# Reading the interface of a minibinder for a Bacillus phosphotransferase

A tryptophan sits beside a tyrosine on one helix of our target, a phosphotransferase from Bacillus. Around them lies a largely helical, hydrophobic site with a polar fringe, which we approach with a 71-residue minibinder. Every structure and outcome here is a model's prediction rather than a laboratory finding.

The target sequence is: IIHRDMHLSNVIFKYNEFQGFIDFELLERNVRVFDLCYCCTSILSELYSDEELRRKWQHIISKIFEGYNKQNILMKEELQSIWYVMLSIQVIFITYFVQLKDLLKLNEEMFFWIFANKETIEELIESSVQI

The starting binder is: MESDDEKKLVVLLLALLFAFFAYVTGDPDDAIDMFEELYDSEGLERLARRLRERGISPDELEEIVREFLRR

Predicted starting complex, target first:
């Protein structure tokens, strides 16, 4: 199990320290989308090995988004960004793990799986917040 | 020798990362700084080759980047 210690939190901390109050509400929404997507891709990395586990992942993220939305309503713009943020996270990890063959291969395969399953992922998330 | 499509795909992967950093930071200057740390990435070249091998065109990736930039 590999620690994914490169966190957007370092980026977001620098942003919050730097930006002040201009458009703070928009930044807050983008940070929470990133946090959800980072959590989801981290879980997928643990469940990627076969199709049965990837189906379990779909159920797990459905519950995550359902539970989150009950406490904090996700906006339409946030829902529309999720797939793109997940895909971008994979590109970042591919550049980060270029020297570690097993992790590089895993994150490339995750990238292509997410890429190929755009409609499935978007429909799953949209359904989970409408319950 | 890299194909012209592979070179375009590398540029578009960089554009996707720039869109992502602009999205999470809300500040183009901070996005540029983070982007510069990723400039010379062997991983992006490798991913571009795999995208081309799977038949994903530069036009397809460009649309993804444009859609993300629009939200």

Each design adds mutations to the template, meaning the best binder so far, which at first is the starting sequence.

## 1. Tyr23Thr and Leu47Pro

How does Tyr23Thr with Leu47Pro look for binding? Very poor: predicted binding deteriorates sharply, and the template stays.

Binder Tyr23 lies against target Asn30, Val33, Ser81 and Val85, while binder Leu47 nestles among target Val91, Ile94, Phe111 and Phe112. The mutant cannot be placed reliably. Threonine removes a broad ring and proline tends to break helices, so either could be responsible.

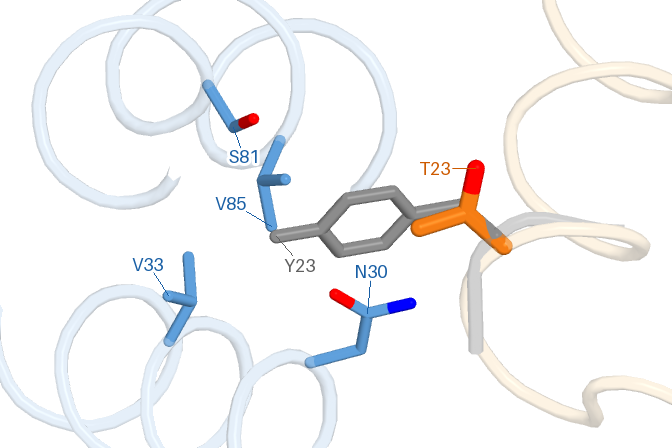
Tyr23Thr is laid onto the template's pose, with the old side chain gray, the new one orange, and target Asn30, Val33, Ser81 and Val85 blue. Each close-up shows one of several predicted models, with close polar atoms joined by dashes; the text follows the consensus of the predictions, so the two can differ.

## 2. Glu67Asp and Arg71Leu

What happens to binding with Glu67Asp and Arg71Leu? It is predicted to go up, and this design becomes the template.

Binder position 67 keeps its contact with target Tyr84. The binder's terminal arginine only grazes target Glu77 and Gln80, whereas leucine settles against Gln80, Ser81 and Tyr84. Binder Tyr23 also gains a hydrogen bond to target Ser81. Nonpolar packing beside the target's tyrosine plausibly helps, though neither mutation is tested alone.

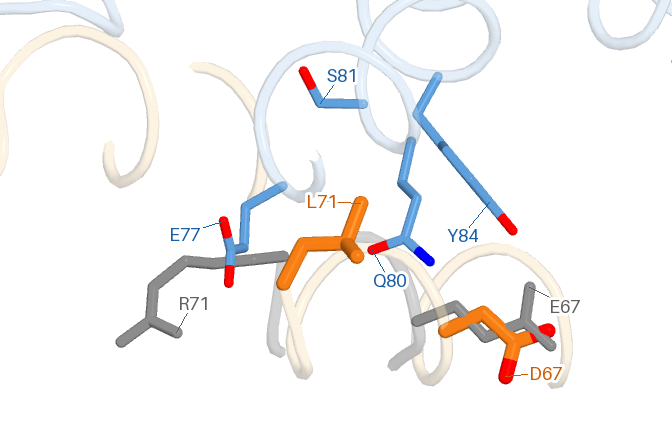
Arg71Leu and Glu67Asp appear with target Glu77, Gln80, Ser81 and Tyr84.

## 3. Arg50Met and Arg54Tyr

Is binding gained or reduced with Arg50Met and Arg54Tyr? Neither; modelled binding is about unchanged, so we keep the template.

In the binder's third helix, Met50 still touches target Glu108 and Phe112 but cannot form arginine's salt bridge to the glutamate. Binder Tyr54 retains target Phe112 and adds Phe115. The pose shifts, and binder Ile56 leaves target Phe112. Gains and losses may cancel.

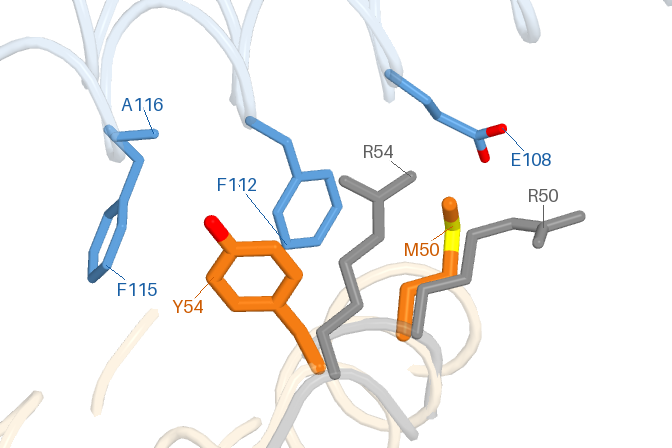
Arg50Met and Arg54Tyr appear with target Glu108, Phe112 and Phe115.

## 4. Ile64Tyr

Which direction does affinity move with Ile64Tyr? Essentially nowhere in the prediction, and the template stands.

Isoleucine in the binder's fourth helix already meets target Trp83, Tyr84 and Phe115. Tyrosine keeps these and reaches target Lys118, but the smaller side chain apparently covers this aromatic patch well enough.

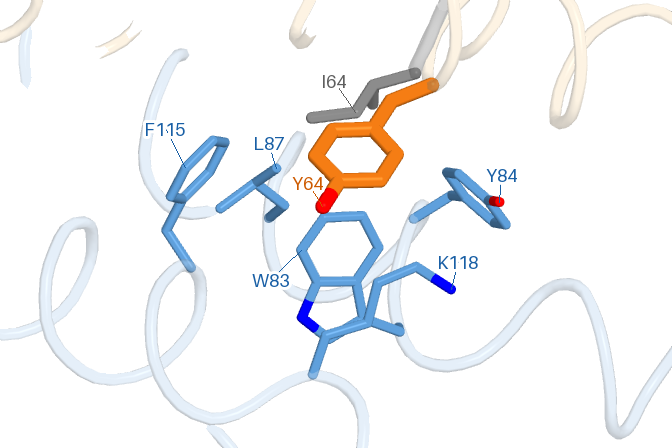
Ile64Tyr is shown among target Trp83, Tyr84, Phe115 and Lys118.

## 5. Glu60Gln

Where does Glu60Gln stand relative to the template? Level in predicted binding, so it is not kept.

Neither side chain makes lasting contact with the target, which probably explains why removing the charge matters little.

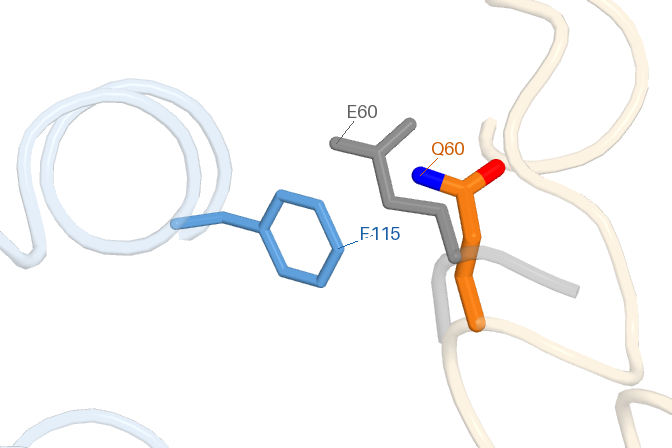
Glu60Gln is shown with target Phe115.

## 6. Asp67Ile

Does Asp67Ile impair binding? No; computed binding is left intact but no better, and aspartate stays.

Both residues rest against target Tyr84, while binder Phe20 loses touch with target Val85. Position 67 seems to accept acidic and nonpolar side chains alike.

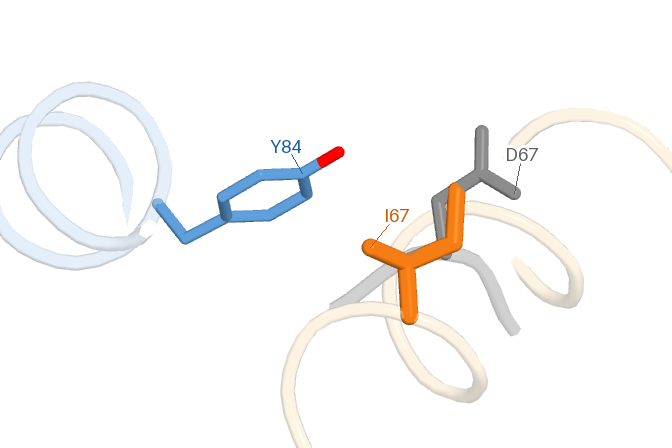
Asp67Ile is shown beside target Tyr84.

## 7. Leu13His and Leu71Ile

How does Leu13His with Leu71Ile look for binding? Much poorer in the model, and both mutations are dropped.

Binder Leu13 brushes target Val91, and histidine only skims Val91 and Phe111. Binder Ile71 keeps leucine's partners and adds target Glu77. However, the pose moves, parting binder Leu47 from target Val91 and binder Leu51 from target Phe111. A polar ring may disturb this hydrophobic region, although the pairing leaves the cause uncertain.

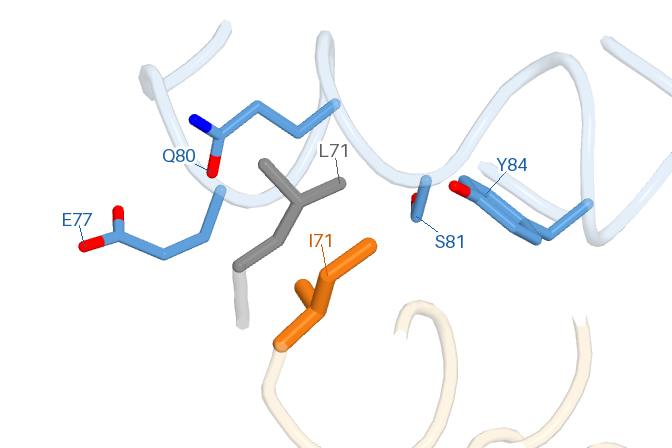
Leu71Ile appears with target Glu77, Gln80, Ser81 and Tyr84.

## 8. Leu13Ala

What happens to binding in the Leu13Ala design? It is expected to go down, so leucine stays.

Alanine gives up leucine's faint contact with target Val91. That small loss hardly explains the result; perhaps leucine also supports the binder's own helical packing.

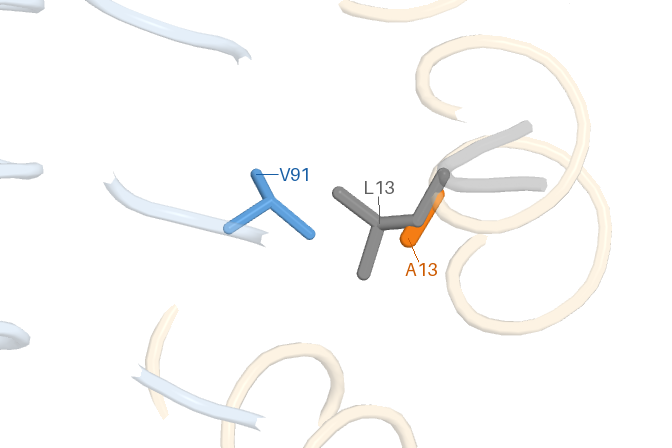
Leu13Ala is shown with target Val91.

## 9. Phe21Arg

Is binding gained or reduced with Phe21Arg? Neither, by prediction, and the template is retained.

Phenylalanine leans on target Ile92, while arginine finds no stable partner. As the pose adjusts, binder Leu17 gains target Ser88 and binder Phe20 gains target Ile89, which may compensate.

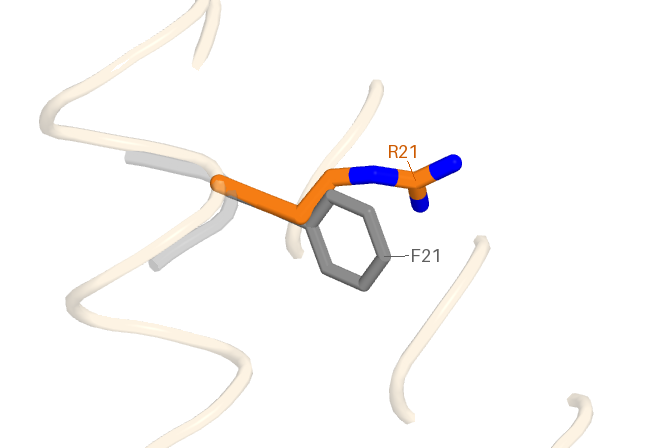
Phe21Arg is shown with the old binder laid onto the new pose and no target residue near enough to draw.

## 10. Leu47Phe

Which way does affinity move with Leu47Phe? Predicted affinity stays put, as does the template.

The ring keeps target Ile94, Phe111 and Phe112, trading Val91 for Glu108. Nearby, binder Arg46 leaves target Leu104 and forms a hydrogen bond to the backbone of target Val98. This pocket seems to accommodate a larger hydrophobe by rearranging, without net benefit.

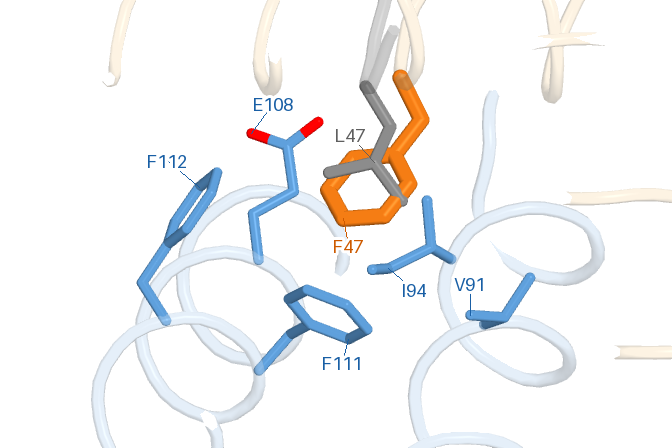
Leu47Phe is shown among target Val91, Ile94, Glu108, Phe111 and Phe112.

## 11. Leu13Tyr

Where does Leu13Tyr stand against the template? Far behind in modelled binding, so it is discarded.

Tyrosine exchanges a light touch on target Val91 for packing against Phe111, and the binder shifts. Although new contacts form elsewhere, binder Tyr23 loses its backbone hydrogen bond to target Asn30, and binder Leu47 loses target Val91. The bulky ring may wedge the interface out of alignment.

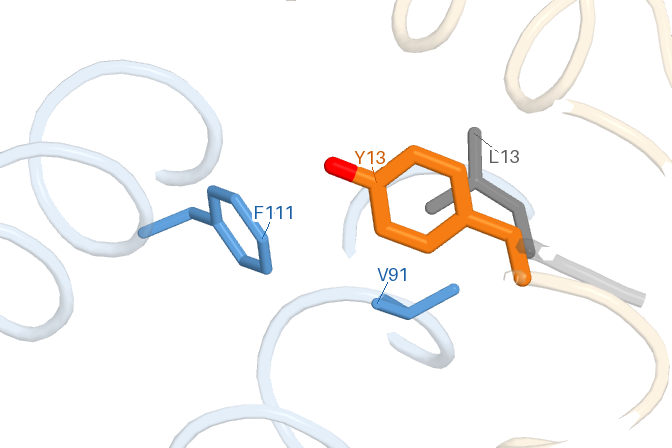
Leu13Tyr appears with target Val91 and Phe111, the old binder laid onto the new pose.

## 12. Phe21Ile and Leu44Ala

Do Phe21Ile and Leu44Ala impair binding? Yes, predicted binding is impaired, and neither is kept.

Binder position 21 lets go of target Ile92, and binder Ala44 scarcely reaches target Thr95, where leucine sits snugly. Binder Leu17 also loses target Val91. Since arginine is tolerated at 21, shortening 44 is a reasonable suspect, but this design cannot separate the two.

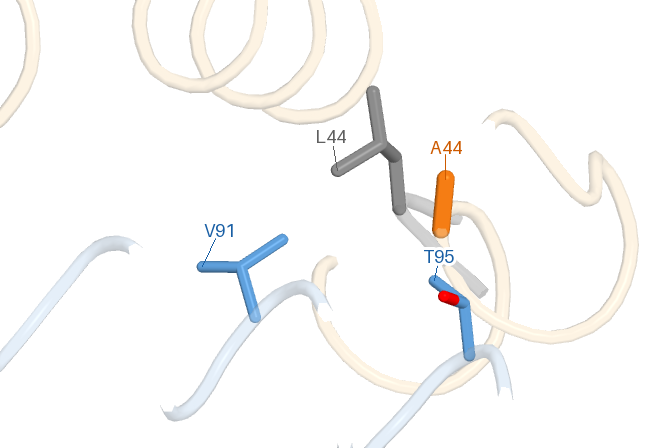
Leu44Ala is shown with target Val91 and Thr95.

## 13. Leu13Ile and Phe21Asn

How does Leu13Ile with Phe21Asn look? Unremarkable, with computed binding about unchanged, so the template remains.

Binder Ile13 meets target Val91 more fully, while binder Asn21 gives up target Ile92. The pose shifts and binder Phe68 leaves target Val85. Isoleucine presumably suits position 13 because it preserves leucine's size and nonpolar character.

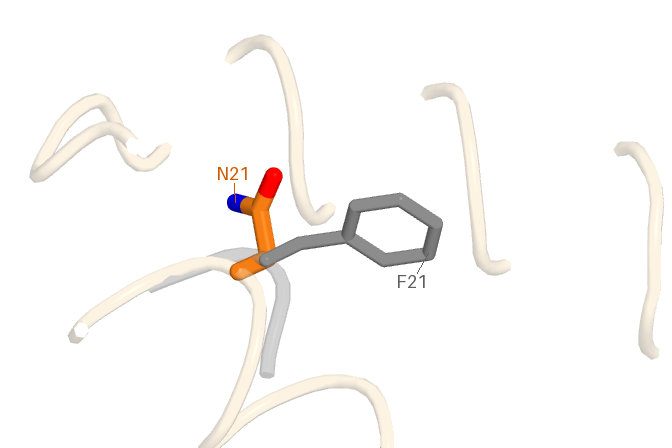
Phe21Asn is shown with the old binder laid onto the new pose and no target residue within drawing range.

## 14. Leu51Gln

What happens to binding with Leu51Gln? It falls steeply in the prediction, and we keep leucine.

Binder Leu51 presses against target Phe111 and Phe112; with glutamine, no dependable bound arrangement emerges. Burying an amide against rings that cannot satisfy its hydrogen bonds is probably costly.

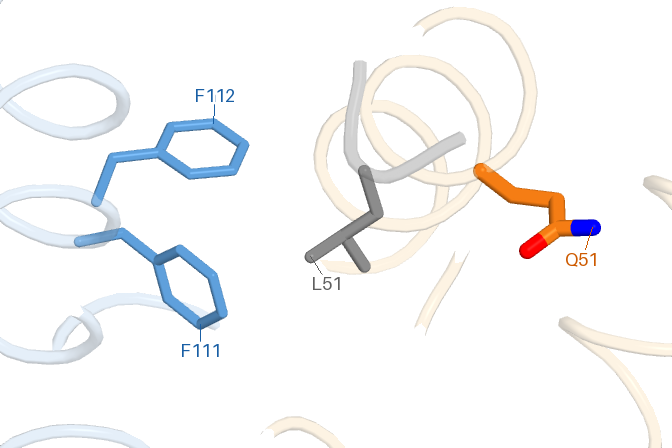
Leu51Gln is laid onto the template's pose beside target Phe111 and Phe112.

## 15. Glu60Asp

Is binding gained or reduced with Glu60Asp? Neither is predicted, and the template carries on.

The shorter acid, like glutamate and glutamine, has no consistent target partner, suggesting that this position lies outside the working interface.

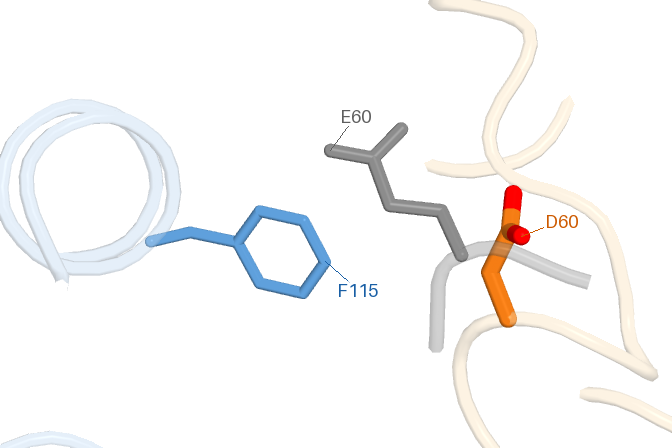
Glu60Asp is shown with target Phe115.

## 16. Leu44Ile and Phe68His

Which direction does affinity move with Leu44Ile and Phe68His? Downward in the model, so both are set aside.

Binder Ile44 maintains the contact with target Thr95. Binder His68 keeps target Tyr84 but loses Val85. A smaller, more polar ring may suit that surface less well, though isoleucine's branching within a helix could also contribute.

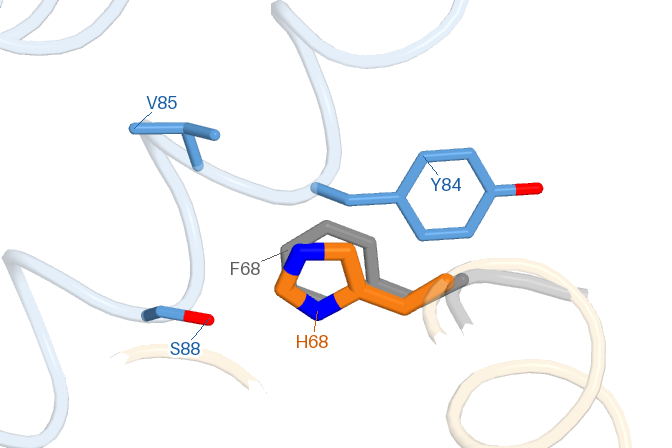
Phe68His appears with target Tyr84, Val85 and Ser88.

## 17. Tyr23Phe

Where does Tyr23Phe stand relative to the template? Ahead in predicted binding, making it the new template.

Phenylalanine preserves the backbone hydrogen bond to target Asn30 and the packing against Asn30, Ser81 and Val85. It loses the hydroxyl and its hydrogen bond to target Ser81. The contacts alone do not explain the gain; that bond may not repay the cost of pulling the hydroxyl out of water.

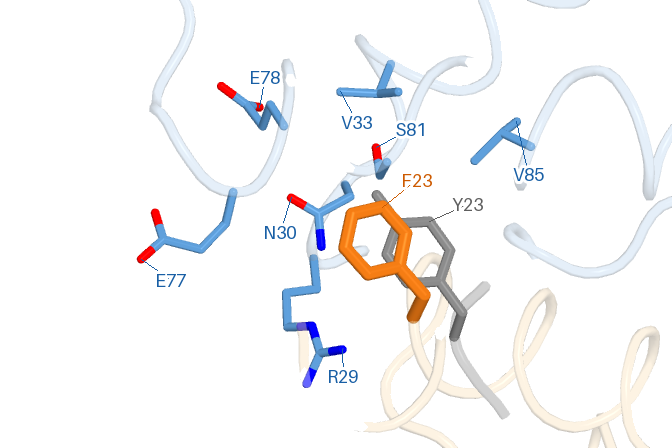
Tyr23Phe is shown among target Asn30, Val33, Ser81 and Val85.

## 18. Val24Leu and Leu61Met

Do Val24Leu and Leu61Met impair binding? No; modelled binding stays about the same, and the template is unchanged.

Binder Leu24 keeps valine's contact with target Phe34 and adds Asn30 as the pose shifts. Binder position 61 has no steady target partner in either form. The extra reach appears to offer little.

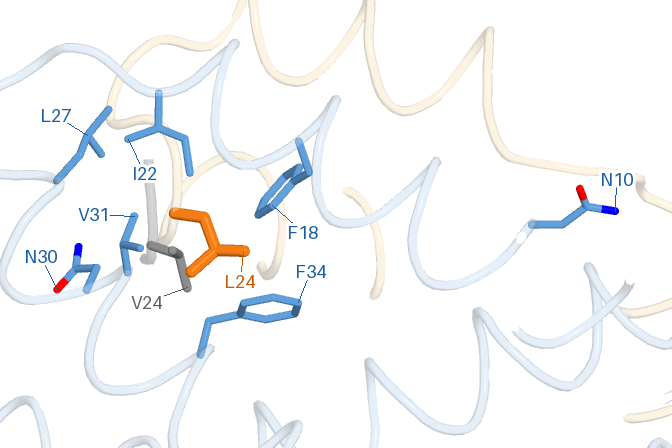
Val24Leu appears with target Leu27, Asn30, Val31 and Phe34.

## What this target wants from a binder

The best design overall is design 17, which carries Tyr23Phe, Glu67Asp and Arg71Leu. It is predicted to bind better than the start, with a confidently modelled interface.

Its sequence is: MESDDEKKLVVLLLALLFAFFAFVTGDPDDAIDMFEELYDSEGLERLARRLRERGISPDELEEIVRDFLRL

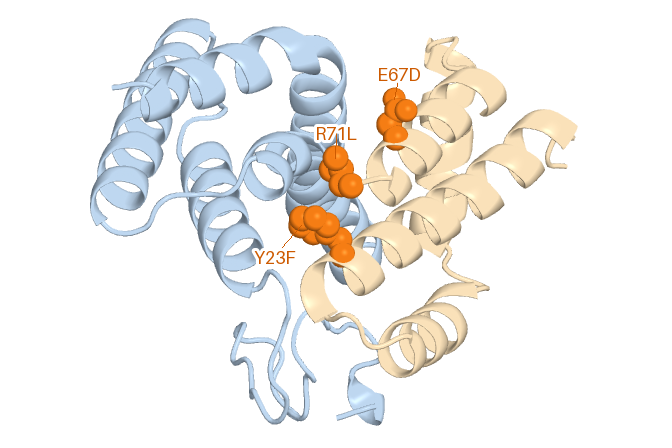
The final complex shows the target in pale blue and the binder in pale orange, with side chains that differ from the start as orange spheres.

The predictions favor a broad hydrophobic face with well-fitted side chains. On the binder's first helix, Leu17, Phe20 and Val24 together cover target Phe34, Val85, Ser88, Val91 and Ile92. Binder position 23 does better with phenylalanine than tyrosine, while keeping its backbone hydrogen bond to target Asn30.

On the third helix, the predictions favor nonpolar residues against target Phe111 and Phe112: leucine or phenylalanine at binder position 47, and leucine at 51. Binder Leu44 covers target Thr95, and binder Arg46 and Arg50 form salt bridges with target Glu108, though the Arg50 bridge appears replaceable. Near the binder's end, Ile64, Asp67, Phe68 and Leu71 surround target Tyr84, with Asp67 and Leu71 favored as a pair.

Binder position 13 appears to need a medium aliphatic side chain despite its slight contact, whereas 21, 60 and 67 allow more variety. The predictions argue against alanine or tyrosine at 13 and glutamine at 51. Less certainly, because they come with other mutations, they also discourage histidine at 13 or 68, threonine at 23, alanine at 44 and proline at 47.